The starting design was a 116-residue nanobody, modelled against the strands and adjoining loops of a bacterial TfoX N-terminal domain-containing protein. All structures here were generated by a model, and all effects on binding were computed from them rather than measured.

Target sequence: MFGGYGLYHCSKFFGIIHKGRLYFKVTPKTISLYKGHGMKPFRPNAKQTLKSFYEMPPDILEDAERLVAWAQEAGKK

Starting nanobody: QVQLQESGGGLVQAGGSLRLSCVASGRTSDDNFDVWFRQAPGKERKFVAAIMFDTINYAESVKGRFTISRDNAKNTVHLQMNSLKPEDTAVYYCHSADLNTGDDYWGKGTQVTVSS

Structure prediction before any mutation:
């Protein structure tokens, strides 16, 4: 479900689309996967860095099974 | 614990206006992604308007008629609804995501009814 470039699964917010880029919520369990792919935290403007959201790696975006797996993990608490 | 409370709903004739408010209590920062959704009877909850920092988005069906705004000093998000149509009849829900923690919250909704 889209909510103004917000991503929701079962009414749970898990991601953001901003200026054509996709960011998922990270947890202590998953953040190293994003960093290991060289991804950086979401910077919505020059003044802010939102460390709970990281950009999706291009190779994950191209692989539907992995993308779904990463999305499911981002929607968990 | 963040709690969201909507207000401002009611019955209005087509062509009229309403202003919805969503007050957040227990909020600890201004870094929030705030969204209005609506749900008509028997239908899915649908996006209406969103605000994140300087970025504002509207559903095509409300563009030009509805305006979202945020007052950080009062922890309140508003939805000004003008030129209302019977198709706008729904329960309106506010949603807030804390962008620092990733936690999100839903209000209980407020009924808007637009008569022809």
């Amino acid at each position: 479900m889209f909510g103004g470039y917000g991503l929701y699964h079962c009414s749970k917010f898990f991601g953001i689309i901003h200026k054509g880029r996709l960011y998922f919520k990270v947890t202590p369990k998953t953040i190293s996967l994003y960093k290991g792919h060289g991804m950086k935290p979401f910077r919505p403007n020059a003044k802010q860095t939102l460390k709970s959201f990281y950009e999706m790696p291009p190779d994950i975006l191209e692989d539907a099974e992995r993308l779904v797996a990463w999305a499911q993990e981002a929607g968990k608490k | 614990q963040v709690q969201l409370q909507e207000s401002g709903g009611g019955l209005v004739q087509a062509g009229g206006s309403l202003r919805l408010s969503c007050v957040a209590s227990g909020r600890t920062s201004d870094d929030n992604f705030d969204v209005w959704f609506r749900q008509a009877p028997g239908k899915e909850r649908k996006f209406v308007a969103a605000i994140m920092f300087d970025t504002i988005n509207y559903a095509e069906s409300v563009k030009g008629r509805f305006t979202i705004s945020r007052d950080n000093a009062k922890n309140t998000v508003h939805l000004q609804m003008n030129s209302l149509k019977p198709e706008d009849t729904a329960v309106y829900y506010c949603h807030s995501a804390d962008l620092n923690t990733g936690d999100d919250y839903w209000g209980k909704g407020t009924q808007v009814t637009v008569s022809s």

Residues are numbered sequentially along each chain, not by an antibody scheme. The nanobody used its framework as well as its three binding loops (CDRs). Phe33 in CDR1 and His95, Ala97 and Asp104 in CDR3 gathered around target Phe13. In CDR2, Met52 and Phe53 covered a patch that included target His18, Phe42 and Pro44. Framework residues Phe37, Phe47 and Trp106 lay along the target's N-terminal stretch.

Each mutant was made from the best design so far, called the baseline, and compared with it. Edited residues always belong to the nanobody.

## Mutant 1: positions 99 and 103

The edits were Leu99 to Phe and Asp103 to Tyr, both in CDR3. Leu99 had rested on target Leu50 and Phe53, while Asp103 had no consistent partner. The pair was predicted to destabilize the complex and was dropped.

Phe99 kept the old contacts and added target Ile16 and Phe42, and Tyr103 met target Lys77. However, nanobody Asp104 lost its hydrogen bond to the backbone of target Phe13, and nanobody Phe53 left target Gln48. The new rings may have gained their packing by disturbing other parts of the interface.

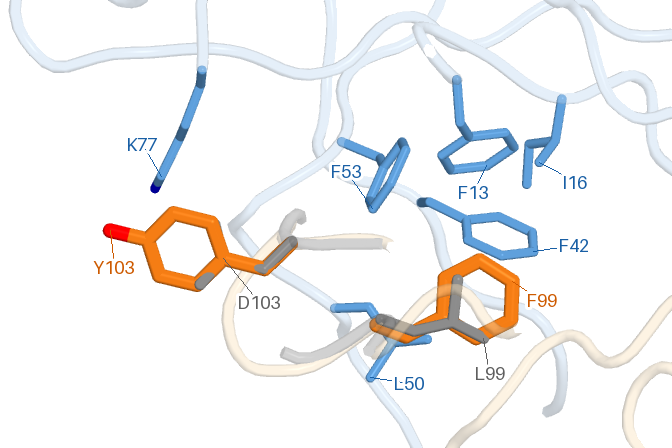
Leu99 to Phe and Asp103 to Tyr near target Ile16, Phe42, Leu50, Phe53 and Lys77, with old side chains gray, new ones orange and target residues blue. The close-ups each come from a single predicted structure, whose polar contacts are dashed; a bond that most other predictions lack is treated as absent in the text.

## Mutant 2: positions 33 and 52

Phe33 to Val shrank a side chain lying on target Tyr5, Gly6 and Phe13, and Met52 to Trp enlarged one touching target His18 and Phe42. Together they were predicted to destabilize the complex severely, so the baseline stayed. The mutant could not be placed reliably, which left no trustworthy contacts to read. Valine may have been too short, or tryptophan too bulky.

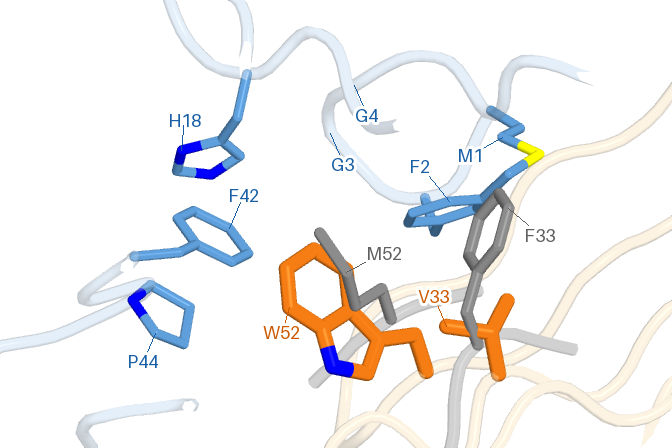
Met52 to Trp and Phe33 to Val, with target Gly3, Gly4, His18, Phe42 and Pro44.

## Mutant 3: positions 50, 100 and 104

This mutant combined Ala50 to Tyr, Asn100 to Met and Asp104 to Tyr. Ala50 had grazed target Gly3, and Asn100 had a backbone hydrogen bond with target Ser52. Asp104 had formed a salt bridge with target Lys12, besides its packing and hydrogen bond at target Phe13. Strong destabilization was predicted, and the edits were discarded. No clear binding arrangement emerged, but crowding at position 50 and the lost charge at 104 were plausible causes.

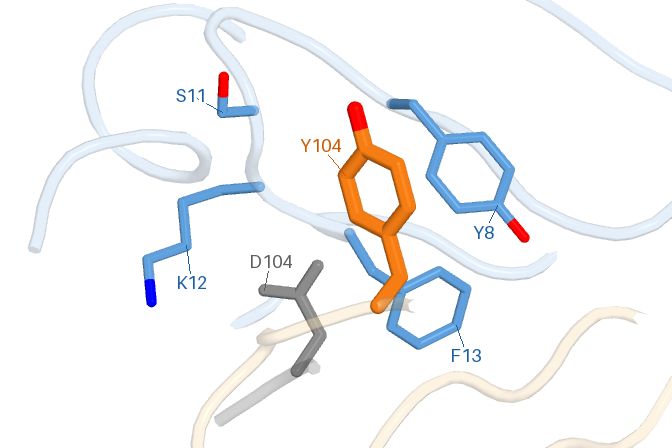
Asp104 to Tyr beside target Tyr8, Ser11, Lys12 and Phe13.

## Mutant 4: positions 35, 99 and 102

Val35 to Ile, Leu99 to Trp and Gly102 to Ile all added bulk. Val35 had brushed target Gly3 and Tyr8, Leu99 had sat against target Leu50 and Phe53, and Gly102 had a backbone hydrogen bond with target Lys25. The set was predicted to destabilize the complex greatly and was not kept. Its contacts were uncertain. Glycine allows backbone angles that isoleucine resists, so CDR3 may have changed shape.

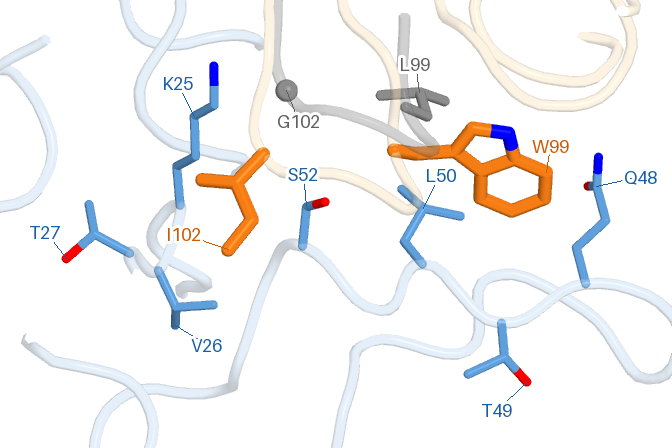
Gly102 to Ile and Leu99 to Trp, with target Lys25, Gln48, Leu50 and Ser52.

## Mutant 5: positions 95 and 104

His95 to Met replaced a ring that hydrogen-bonded to target Tyr8 and nestled against it and target Phe13. Asp104 to Trp replaced the partner of target Lys12 and Phe13. The prediction was a far less stable complex, leaving the baseline in place. Although the modelled placement was unreliable, neither new side chain seemed able to reproduce the old polar bonds.

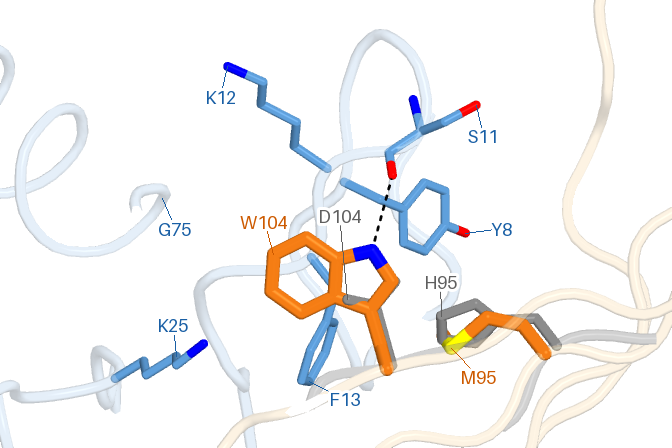
Asp104 to Trp and His95 to Met near target Tyr8, Lys12 and Phe13.

## Mutant 6: positions 33 and 57

Phe33 to Lys and Asn57 to Ser changed neighbours of target Tyr5, the first of which also covered target Gly6 and Phe13. They were predicted to destabilize the complex and were set aside.

Ser57 still touched target Tyr5. Lys33 retained target Phe13 and hydrogen-bonded to the backbone of target Gly4, but gave up its other packing. The new bond may not have repaid the cost of putting a charge among aromatic rings.

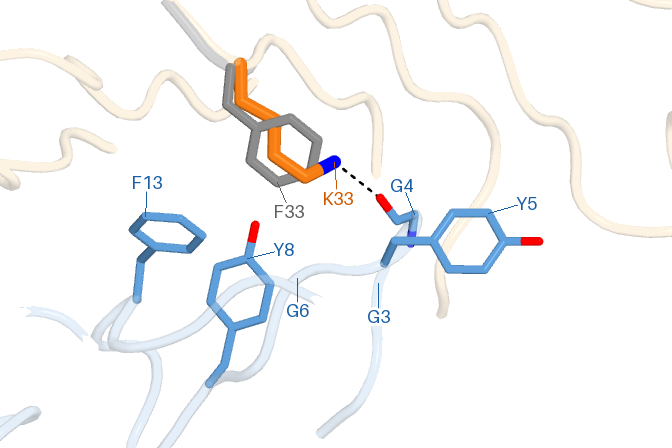
Phe33 to Lys among target Gly4, Tyr5, Gly6 and Phe13.

## Mutant 7: positions 97 and 103

Ala97 to Leu enlarged a residue in direct contact with target Phe13, while Asp103 to Leu changed one with no lasting contact. A large predicted destabilization ruled the pair out. The model found no dependable fit, possibly because the space beside target Phe13 held little more than alanine's methyl group.

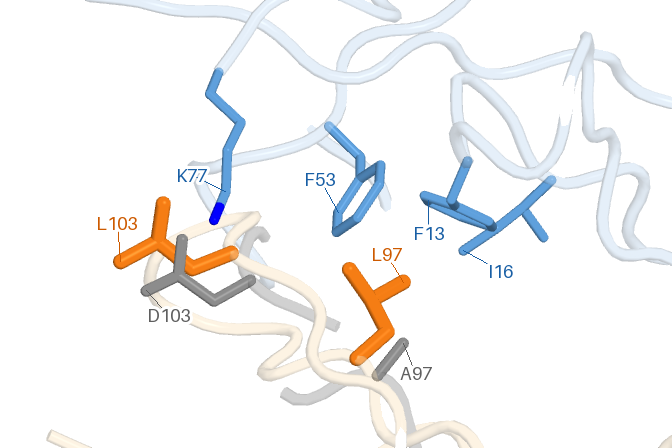
Ala97 to Leu and Asp103 to Leu, with target Phe13, Ile16, Phe53 and Lys77.

## Mutant 8: positions 102 and 104

Gly102 to Arg added a long, charged side chain at the backbone link to target Lys25. Asp104 to Glu lengthened the acid facing target Lys12 and Phe13. These edits were predicted to destabilize the complex, and neither was retained. The binding geometry was unresolved. Arginine may have been repelled by the nearby lysine, or glutamate may have overshot aspartate's partners.

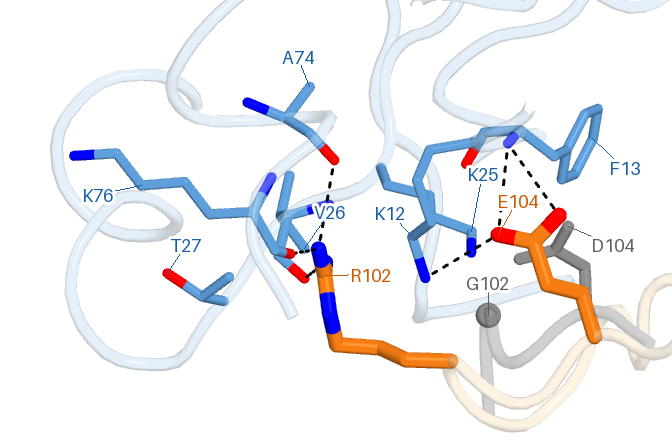
Gly102 to Arg and Asp104 to Glu near target Lys12, Phe13 and Lys25.

## Mutant 9: positions 31, 55 and 100

Each CDR received one edit: Asp31 to Asn, Thr55 to Gly and Asn100 to Thr. Asp31 had hydrogen-bonded to target Gln48, Thr55 had skimmed target His18, and Asn100 had its backbone bond with target Ser52. The trio was predicted to stabilize the complex and became the baseline.

Asn31 kept its bond and also packed against target Leu50, Thr100 preserved the backbone bond, and Gly55 had no regular partner. Nanobody Phe53 traded target Gln48 and Leu50 for target Phe42. A neutral amide probably sat more easily beside leucine than a charged carboxylate had, though no edit was tested alone.

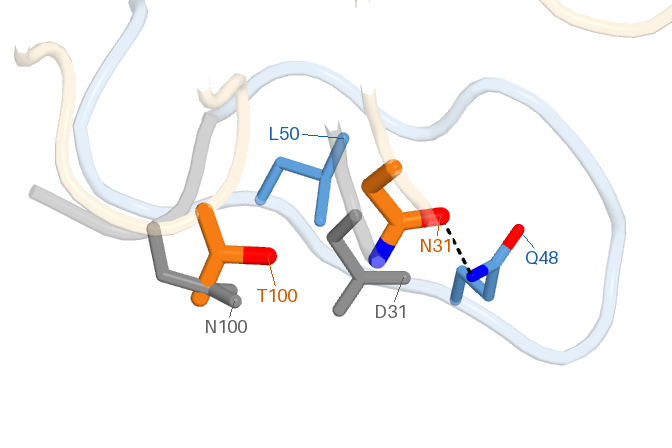
Asp31 to Asn and Asn100 to Thr, with target Gln48 and Leu50.

## Mutant 10: positions 99 and 104

Leu99 to Ile was paired with Asp104 to Glu. In the new baseline, Leu99 touched target Phe13 and Phe53, and Asp104 still engaged target Lys12 and Phe13. The pair was predicted to destabilize the complex sharply and was rejected. No convincing placement was found. Since both edits preserved chemical character, branching or length probably mattered at one or both sites.

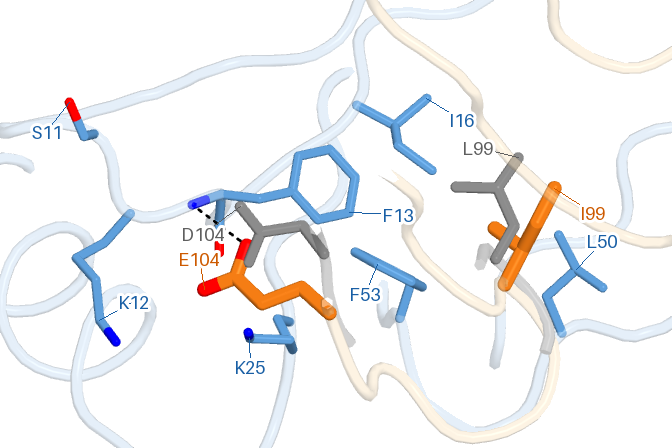
Leu99 to Ile and Asp104 to Glu near target Lys12, Phe13, Leu50 and Phe53.

## Mutant 11: positions 33, 52 and 95

The edits were Phe33 to Val, Met52 to Gln and His95 to Met. Phe33 had covered target Tyr5, Gly6 and Phe13, Met52 had only grazed target Tyr5 and His18, and His95 had held target Tyr8 and Phe13. Heavy destabilization was predicted, so the baseline stood. The new contacts could not be trusted, but removing rings from around target Phe13 may have left it poorly covered.

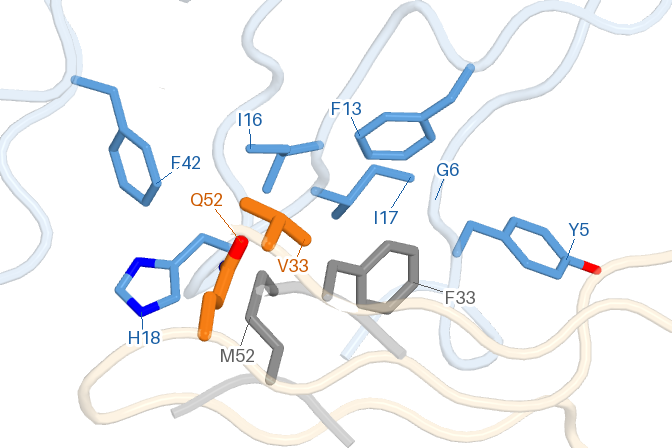
Met52 to Gln and Phe33 to Val, with target Tyr5, Gly6, Phe13 and His18.

## Mutant 12: positions 53 and 104

Phe53 to Tyr added a hydroxyl to the nanobody ring lying on target Phe42 and Pro44. Asp104 to Leu removed the acid bonded to target Lys12 and Phe13. The mutant was dropped, as its edits were predicted to destabilize the complex strongly. Its position on the target was unclear. A buried hydroxyl or the missing polar bonds could have been responsible.

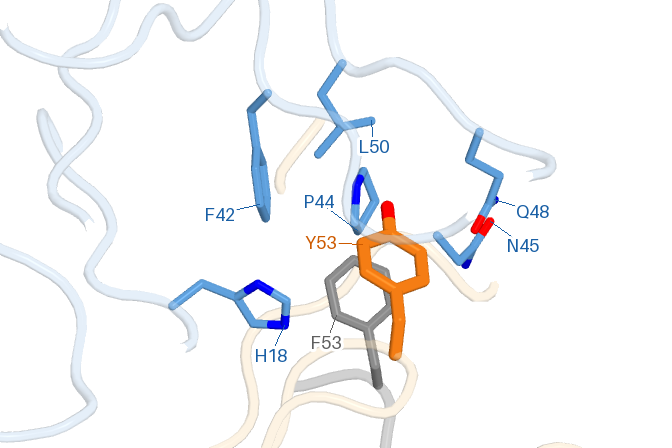
Nanobody Phe53 to Tyr beside target His18, Phe42 and Pro44.

## Mutant 13: positions 33, 52 and 100

Phe33 to Val and Met52 to Trp returned, now with the reversion Thr100 to Asn. Phe33 had lain on target Tyr5, Gly6 and Phe13, Met52 lightly on target Tyr5 and His18, and Thr100 had its backbone bond with target Ser52. Severe destabilization was again predicted, and nothing carried forward. With no reliable structure, suspicion fell on the first two edits, since the starting design had accommodated Asn100.

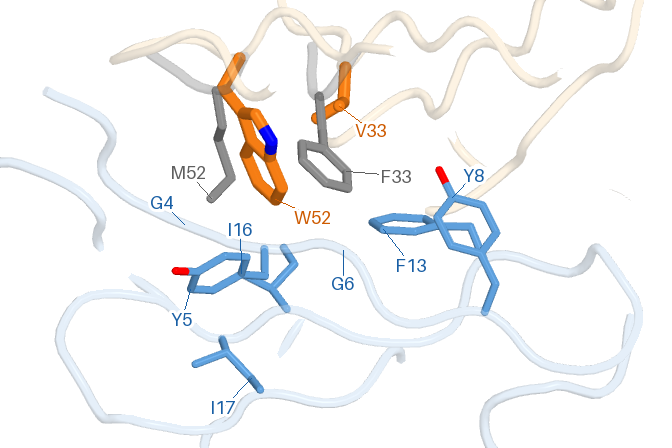
Met52 to Trp and Phe33 to Val near target Tyr5, Gly6, Tyr8 and Phe13.

## Mutant 14: positions 52 and 57

Met52 to Gly and Asn57 to Tyr redistributed bulk within CDR2. Both old residues had made only glancing contact, Met52 with target Tyr5 and His18, and Asn57 with target Gly4 and Tyr5. The edits were predicted to destabilize the complex greatly and were discarded. The mutant had no settled placement, and such faint contacts did not explain so large an effect.

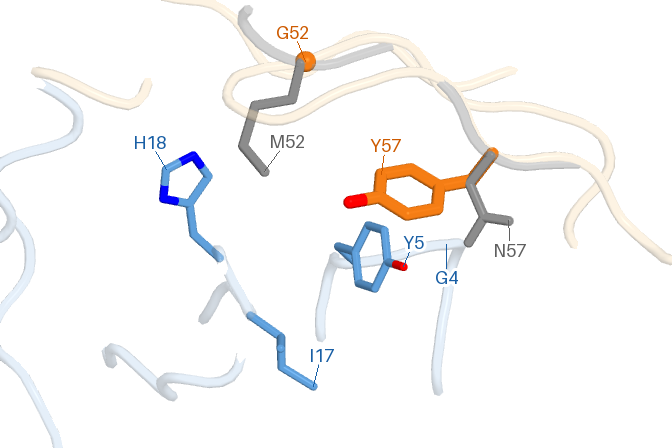
Asn57 to Tyr and Met52 to Gly, laid onto the baseline's pose, with target Gly4, Tyr5, Ile17 and His18.

## Mutant 15: positions 31, 53 and 104

This mutant carried Asn31 to Thr, Phe53 to Val and Asp104 to Asn. Asn31 had met target Gln48 and Leu50, nanobody Phe53 had covered target Phe42 and Pro44, and Asp104 had bonded to target Lys12 and Phe13. The complex was predicted to be much less stable, and the baseline remained. The fit was too uncertain to interpret, though losing either the ring or the charge could have contributed.

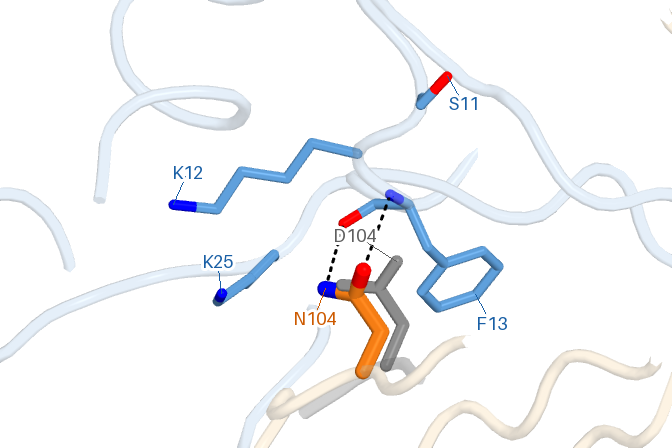
Asp104 to Asn, with target Ser11, Lys12, Phe13 and Lys25.

## Mutant 16: positions 33 and 54

Phe33 to Leu replaced the ring on target Tyr5, Gly6 and Phe13, while Asp54 to Glu lengthened a CDR2 residue without a consistent partner. The pair was predicted to stabilize the complex greatly, and both edits joined the baseline.

Leu33 packed only against target Tyr5, and Glu54 still had no regular partner. Elsewhere, nanobody Phe37, Met52 and Phe53 gained packing on target Met1, Tyr5 and His18, respectively. Nanobody Leu99 left target Phe13, and Asp104 lost its salt bridge to target Lys12. Leucine, smaller than phenylalanine, longer than valine and without lysine's charge, may have let the nanobody settle more snugly. A contribution from Glu54 could not be excluded.

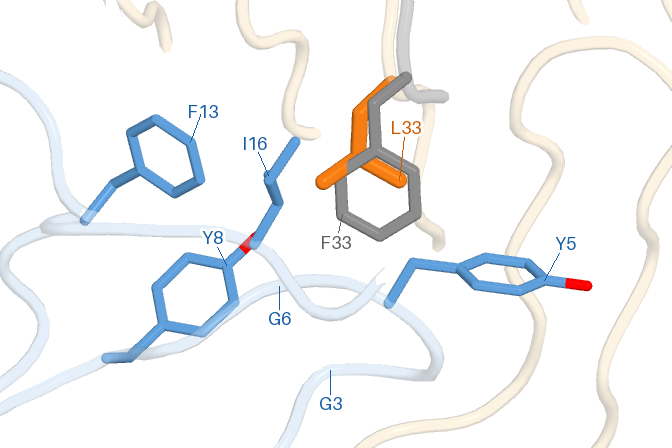
Phe33 to Leu among target Tyr5, Gly6, Tyr8 and Phe13.

## Mutant 17: positions 31, 35 and 102

Asn31 to Tyr came with Val35 to Leu and Gly102 to Ile. Asn31 had engaged target Gln48 and Leu50, Val35 had just reached target Gly3 and Tyr8, and Gly102 had its backbone bond with target Lys25. Predicted to destabilize the complex severely, the set was not adopted. It gave no credible binding arrangement. Mutant 4 had also carried Ile102, suggesting, without proving, that this site needed glycine.

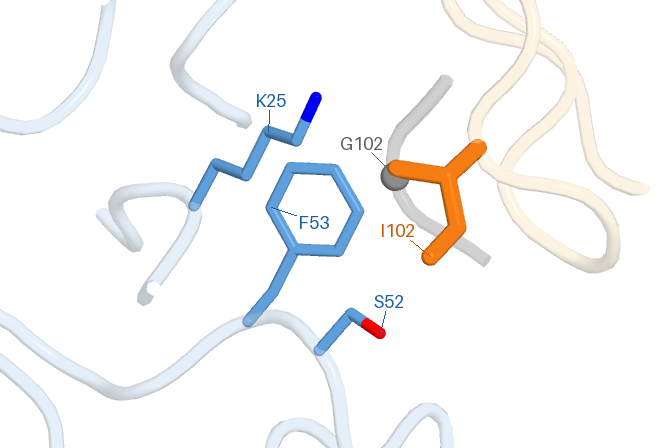
Gly102 to Ile near target Lys25, Ser52 and Phe53.

## Mutant 18: positions 31 and 35

Asn31 to Asp restored the charge beside target Gln48 and Leu50, and Val35 to Leu enlarged the residue brushing target Gly3 and Tyr8. The edits were predicted to destabilize the complex and were not kept.

Leu35 now packed against both its neighbours, while Asp31 kept the hydrogen bond to target Gln48 but lost target Leu50. This mirrored mutant 9 and was consistent with a preference for asparagine, although Leu35 might also have caused strain.

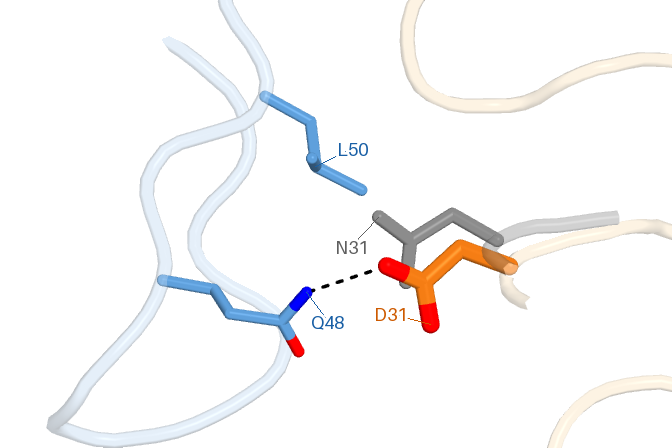
Asn31 to Asp beside target Gln48 and Leu50.

## The final design and what the predictions favor

The best design was mutant 16, which carried Asp31 to Asn, Phe33 to Leu, Asp54 to Glu, Thr55 to Gly and Asn100 to Thr. It was predicted to form a far more stable complex than the starting design, with moderate confidence in the modelled interface.

Final nanobody: QVQLQESGGGLVQAGGSLRLSCVASGRTSDNNLDVWFRQAPGKERKFVAAIMFEGINYAESVKGRFTISRDNAKNTVHLQMNSLKPEDTAVYYCHSADLTTGDDYWGKGTQVTVSS

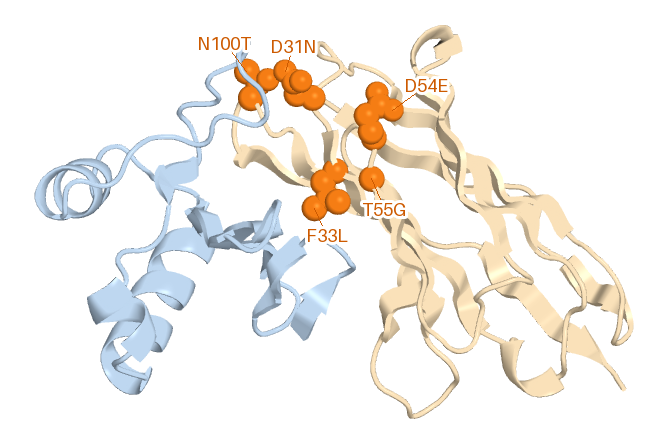
The whole final complex, with the target pale blue, the nanobody pale orange and side chains that differ from the start as orange spheres.

The predictions favor a closely fitted, largely hydrophobic cover for target Tyr5, Tyr8 and Phe13. In the final model, nanobody Leu33, Ala50, Met52 and Asn57 surrounded target Tyr5, with Ile56 adding a backbone hydrogen bond. Nanobody Phe37, His95 and Trp106 met target Tyr8, the histidine also hydrogen-bonding to it, while His95, Ala97 and Asp104 covered target Phe13. Further out, nanobody Phe47 lay on target Gly3 and Gly4, nanobody Phe53 on target His18, Phe42 and Pro44, and Leu99 on target Ile16 and Phe53.

Among polar contacts, the predictions favor a neutral amide at nanobody position 31 and a CDR3 shape that keeps backbone bonds from Thr100, Thr101 and Gly102 to target Ser52 and Lys25. They also favor a short acid at 104, whose salt bridge ended up with target Lys77. Every mutant that replaced Asp104 fared worse, even with glutamate.

Because edits always came in groups, preferences at single positions remain inferences. With that caution, the predictions favor leucine at 33 and 99, methionine at 52, phenylalanine at 53 and histidine at 95. They argue against valine or lysine at 33, added bulk at Ala97 or Gly102, and large aromatic replacements, which lowered predicted stability even in a mutant where they made new contacts.